The target is a SPOR domain-containing protein from Brevibacillus.

Target sequence: MWTKWVTIHESYGLPRAAHECRKYLEHQGIRVKLSGRARRSVFLYTLQVPQEQKERAISLLSRCKKQLRDG

Starting minibinder: SRFKRIVVRVFRAEGKKNPSARSAAEEAIRTRSKSAMSRAFEAIIAANEGNKLKVSALYVLRSRLESGHESPEEAEELKKVVKNAH

All structures and binding effects here are computed estimates, and none has been tested by experiment.

## Variant 1: Ser35

Problem: The binder's Ser35, in helix 3, makes no steady contact with the target. What does Ser35 to Glu do?

Solution: Predicted binding is essentially unchanged, so the starting design remains the current lead. Glu35 finds no partner either, probably because it sits too far from the target.

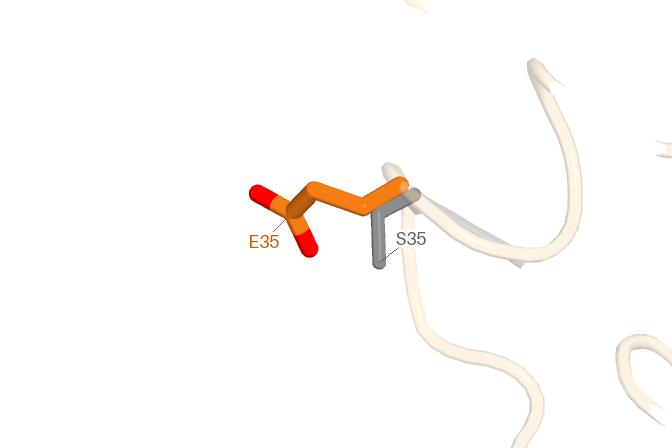
Ser35 to Glu, with the old side chain gray and the new one orange; target residues, blue in close-ups, are too distant to appear here. Dashes in these pictures mark polar contacts in a single prediction; a bond that most other predictions lack is treated as absent in the text.

## Variant 2: Ser56

Problem: Ser56, in binder helix 4, rests against target Phe43 and Tyr45 and hydrogen bonds to the latter. How does Ser56 to Arg fare?

Solution: The predicted loss is large. The binder has no reliable placement, perhaps because a long, charged side chain cannot fit beside these aromatic rings.

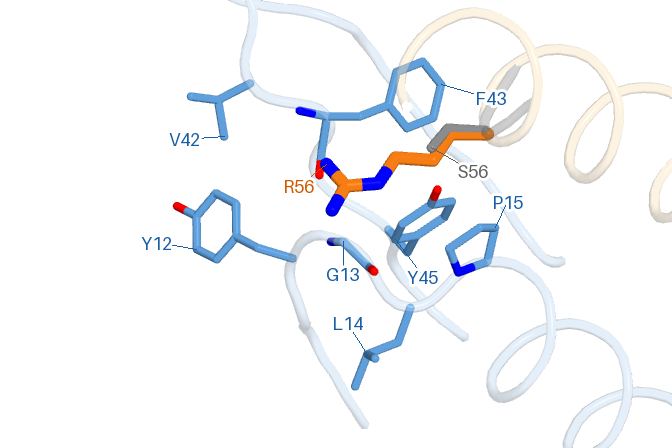
Ser56 to Arg, overlaid on the current lead's pose, with target Pro15, Phe43 and Tyr45.

## Variant 3: Leu78

Problem: Leu78 reaches from binder helix 5 to target Phe43. What follows from Leu78 to Asp?

Solution: Predicted binding is sharply reduced, and the complex becomes uncertain. A short, charged aspartate is probably a poor substitute for leucine against a nonpolar ring.

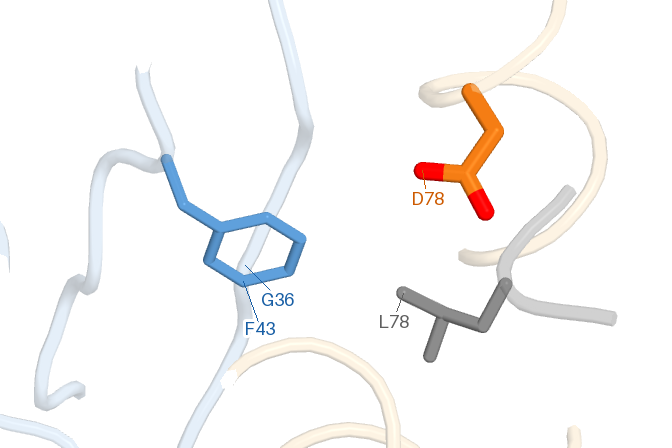
Leu78 to Asp, overlaid on the current lead's pose, with target Gly36 and Phe43.

## Variant 4: Ser67

Problem: Ser67, in binder helix 4, only grazes target Arg22, Glu26 and Val32. Does Ser67 to Gln matter?

Solution: It brings a predicted loss, with no well-defined binding arrangement. Glutamine may crowd this spot, though serine's faint contacts do not establish a cause.

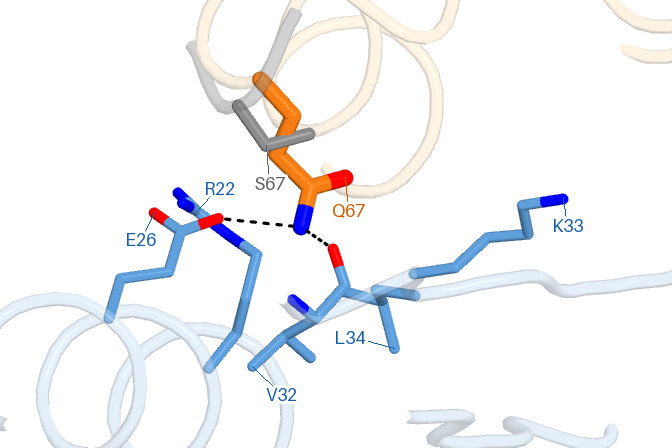
Ser67 to Gln, with target Arg22, Glu26 and Val32.

## Variant 5: Ser63

Problem: Ser63, in binder helix 4, hydrogen bonds to target Arg22 and nestles against it and Leu34. What happens with Ser63 to Asp?

Solution: A large predicted loss follows, and the binder's position is unclear. Aspartate could in principle pair with arginine, but burying its charge beside Leu34 may cost more than that pairing returns.

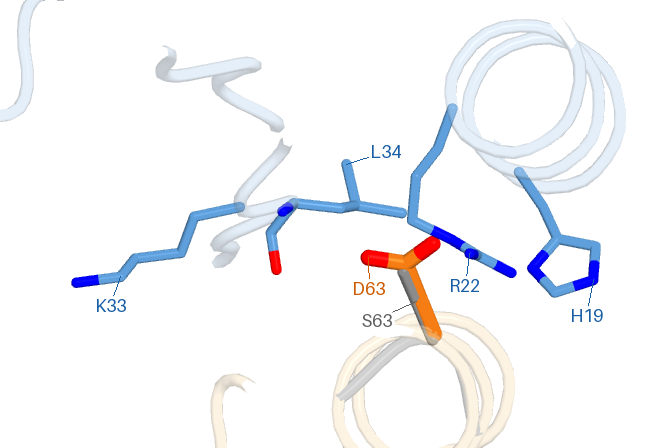
Ser63 to Asp, overlaid on the current lead's pose, with target Arg22 and Leu34.

## Variant 6: Val60

Problem: Val60, in binder helix 4, sits against target Ser35, Phe43 and Tyr45. What does Val60 to Ala change?

Solution: Predicted binding falls steeply, and no dependable complex emerges. Removing two methyl groups likely leaves a gap in the middle of the interface.

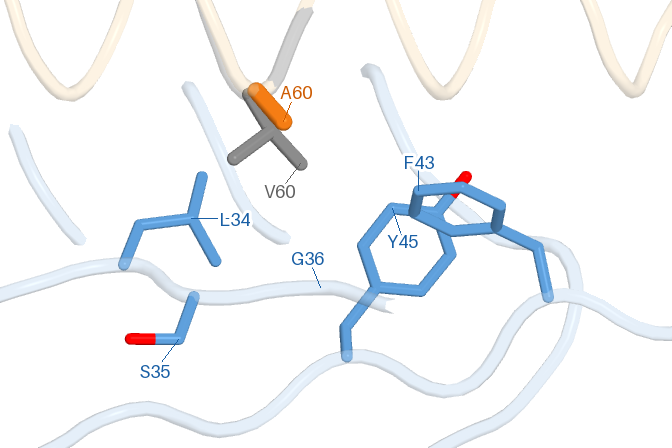
Val60 to Ala, overlaid on the current lead's pose, with target Ser35, Phe43 and Tyr45.

## Variant 7: Ser56

Problem: The binder's Ser56 touches target Phe43 and hydrogen bonds to Tyr45. How does Ser56 to Gln compare?

Solution: Predicted binding is greatly reduced, with the docking left unresolved. Neutral glutamine and charged arginine both fare badly, suggesting that size is the shared difficulty.

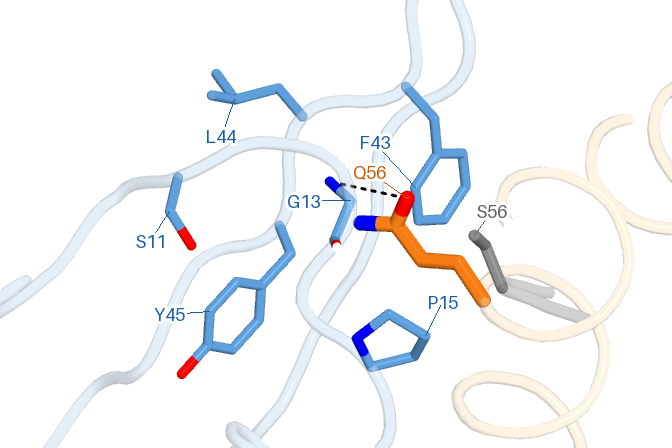
Ser56 to Gln, with target Pro15, Phe43 and Tyr45.

## Variant 8: Val60

Problem: The binder's Val60 meets target Ser35, Phe43 and Tyr45. What about Val60 to Lys?

Solution: This is a large predicted loss, without a trustworthy placement. Together with the alanine result, it suggests that the site needs compact, uncharged bulk.

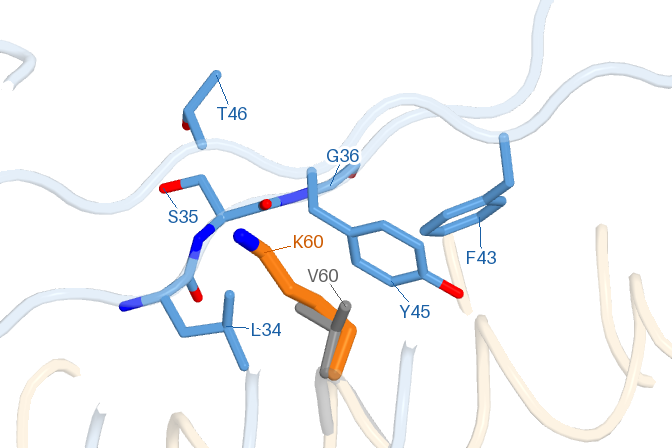
Val60 to Lys, overlaid on the current lead's pose, with target Ser35, Phe43 and Tyr45.

## Variant 9: Glu66

Problem: Glu66, in binder helix 4, forms a salt bridge with target Arg22. What is the effect of Glu66 to Thr?

Solution: Predicted binding drops sharply, and the new contacts cannot be read reliably. Short, neutral threonine cannot form a salt bridge, which likely explains the loss.

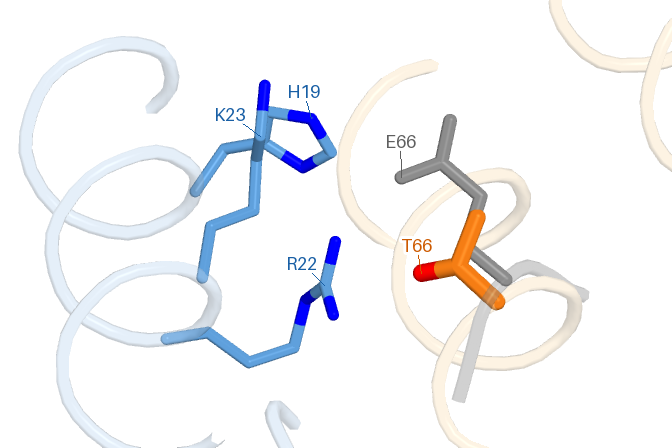
Glu66 to Thr, overlaid on the current lead's pose, with target His19, Arg22 and Lys23.

## Variant 10: Glu74

Problem: Glu74, in binder helix 5, brushes target Ser35 and Gly36. Where does Glu74 to Ser leave the design?

Solution: Predicted binding is improved, and this variant becomes the current lead. Ser74 makes no steady target contact, so no new interaction at this position explains the gain. Removing an unpaired charge near the target strand may help.

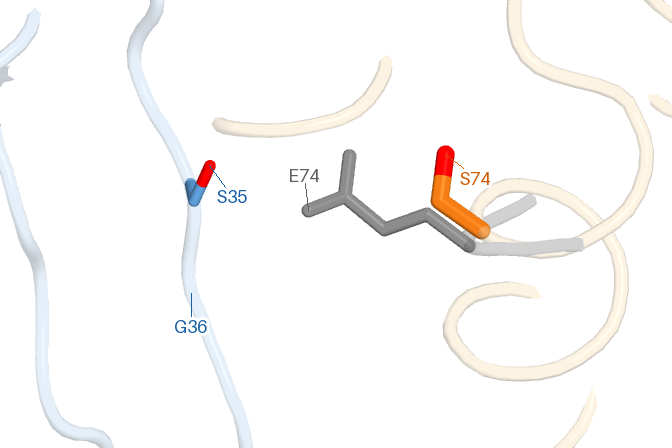
Glu74 to Ser, with target Ser35 and Gly36.

## Variant 11: Ser35

Problem: The binder's Ser35 still has no steady target partner. What does Ser35 to Glu do alongside Ser74?

Solution: Predicted binding stays level, and the mutation is not kept. Glu35 remains out of contact, while a salt bridge that the current lead makes between binder Glu42 and target Arg16 disappears at no evident cost.

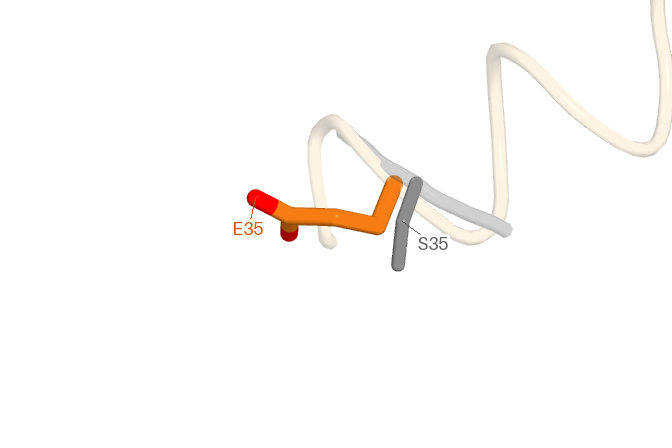
Ser35 to Glu, with no target residue near enough to draw.

## Variant 12: Val7

Problem: Val7, in binder helix 1, lies away from the target. Does Val7 to Leu make a difference?

Solution: There is no clear predicted change, so the current lead stands. Leu7 is also outside the interface. The bridge from binder Glu42 to target Arg16 again disappears, suggesting that it contributes little.

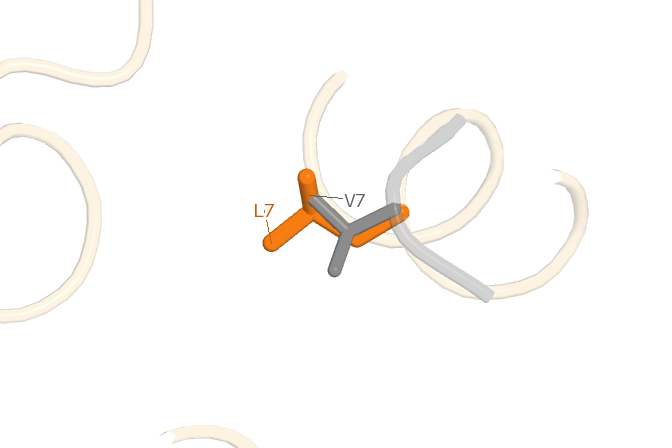
Val7 to Leu, with no target residue near enough to draw.

## Variant 13: Arg64

Problem: Arg64, in binder helix 4, leans on target Lys33 and hydrogen bonds to target Ser35 and the Leu34 backbone. How does Arg64 to Lys fare?

Solution: Predicted binding is about the same, and arginine stays. Lys64 only skims Leu34 and Ser35, so those hydrogen bonds seem dispensable, at least while a long, positive side chain remains.

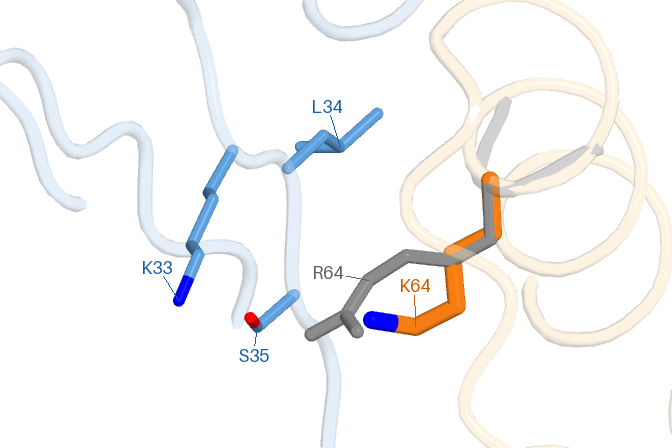
Arg64 to Lys, with target Lys33, Leu34 and Ser35.

## Variant 14: Val55

Problem: Val55, in binder helix 4, lightly touches target Pro15. What comes of Val55 to Ile?

Solution: Predicted binding holds steady, and valine is retained. Ile55 touches Pro15 just as lightly, so its extra carbon apparently adds no useful packing.

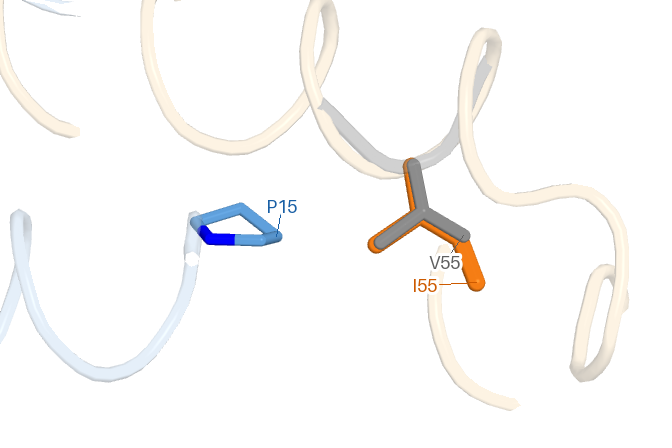
Val55 to Ile, with target Pro15.

## Variant 15: Arg62

Problem: Arg62, in binder helix 4, lies against target His19. What happens with Arg62 to Leu?

Solution: A large predicted gain makes this the current lead. Leu62 keeps the His19 contact, while binder Leu53, Val55 and Ser56 gain contacts with target Ser41, Leu14 and Pro15, respectively. Ser56 loses its packing and hydrogen bond with target Tyr45, and binder Glu42 loses its bridge to Arg16. Leucine may help by covering His19 without bringing positive charge to a target helix bearing Arg16, Arg22 and Lys23.

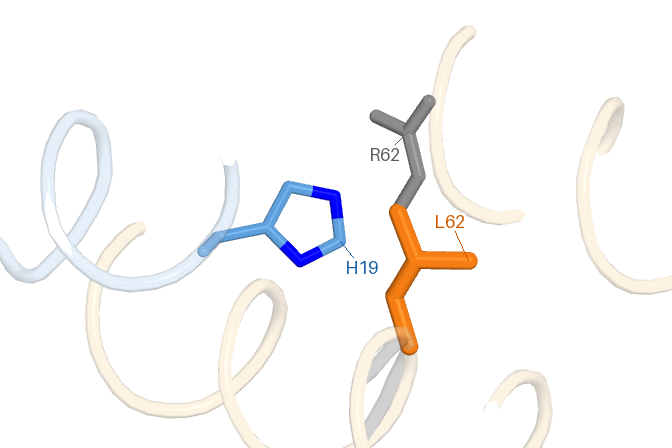
Arg62 to Leu, with target His19.

## Variant 16: Leu53

Problem: Leu53, in binder helix 4, covers target Ser41, Val42 and Phe43. What does Leu53 to Gln do?

Solution: Predicted binding is much reduced. Gln53 hydrogen bonds to the backbone of target Arg40 and Val42, but these bonds apparently cannot replace leucine's nonpolar packing.

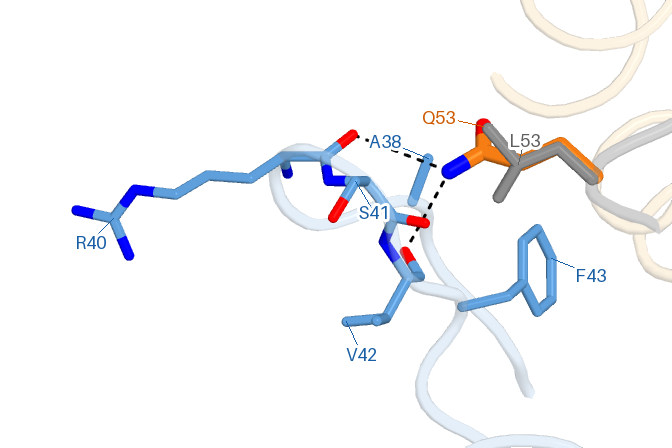
Leu53 to Gln, with target Arg40, Ser41, Val42 and Phe43.

## Variant 17: Leu78

Problem: The binder's Leu78 presses against target Phe43. How does Leu78 to Val compare?

Solution: The result is a large predicted loss. Val78 loses Phe43 and merely grazes target Gly36. Binder helix 4 also trades contacts, gaining some with target Pro15, Phe43 and Tyr45 and losing those with Leu14 and Ser41. Like aspartate, valine probably lacks the nonpolar reach needed here.

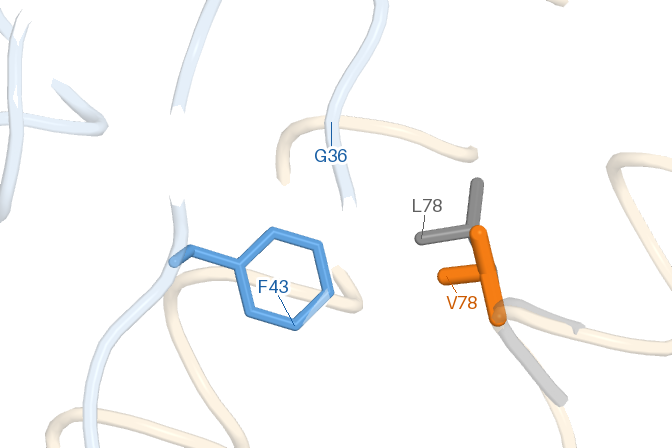
Leu78 to Val, with target Gly36 and Phe43.

## Variant 18: Val81

Problem: Val81, in binder helix 5, contacts target Ala38. What follows from Val81 to Ser?

Solution: Predicted binding is effectively unchanged, and the current lead stays. Ser81 scarcely reaches Ala38, suggesting that this contact matters little.

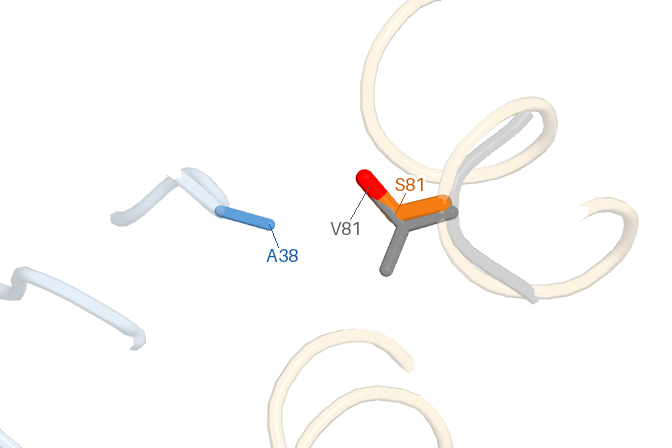
Val81 to Ser, with target Ala38.

## What the predictions favor

The best design carries Glu74 to Ser and Arg62 to Leu, for a large predicted gain over the start and a confidently modeled interface.

Final sequence: SRFKRIVVRVFRAEGKKNPSARSAAEEAIRTRSKSAMSRAFEAIIAANEGNKLKVSALYVLLSRLESGHESPESAEELKKVVKNAH

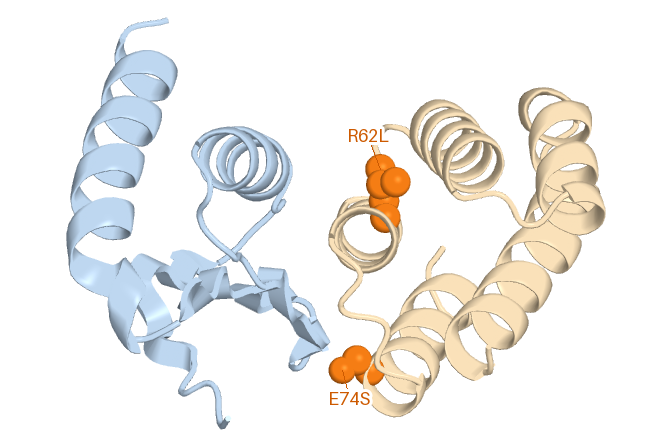
The final complex, with the target pale blue, the binder pale orange, and the mutated Leu62 and Ser74 side chains as orange spheres.

The predictions favor an interface carried by binder helix 4 and supported by helix 5. Target Phe43 is best surrounded by well-fitted nonpolar side chains at binder Leu53, Val60 and Leu78, plus a small Ser56. Target Arg22 is well served by the binder's small, neutral Ser63 and negative Glu66. Elsewhere on the binder, leucine is preferred to arginine at position 62, and serine to the longer residues compared at 67 and 74. Binder Tyr59 and His69 also make modeled contacts, but their importance is untested.

The models argue against enlarging Ser56, shrinking or charging Val60 or Leu78, making Leu53 polar, putting aspartate at 63, or giving up the Glu66 salt bridge.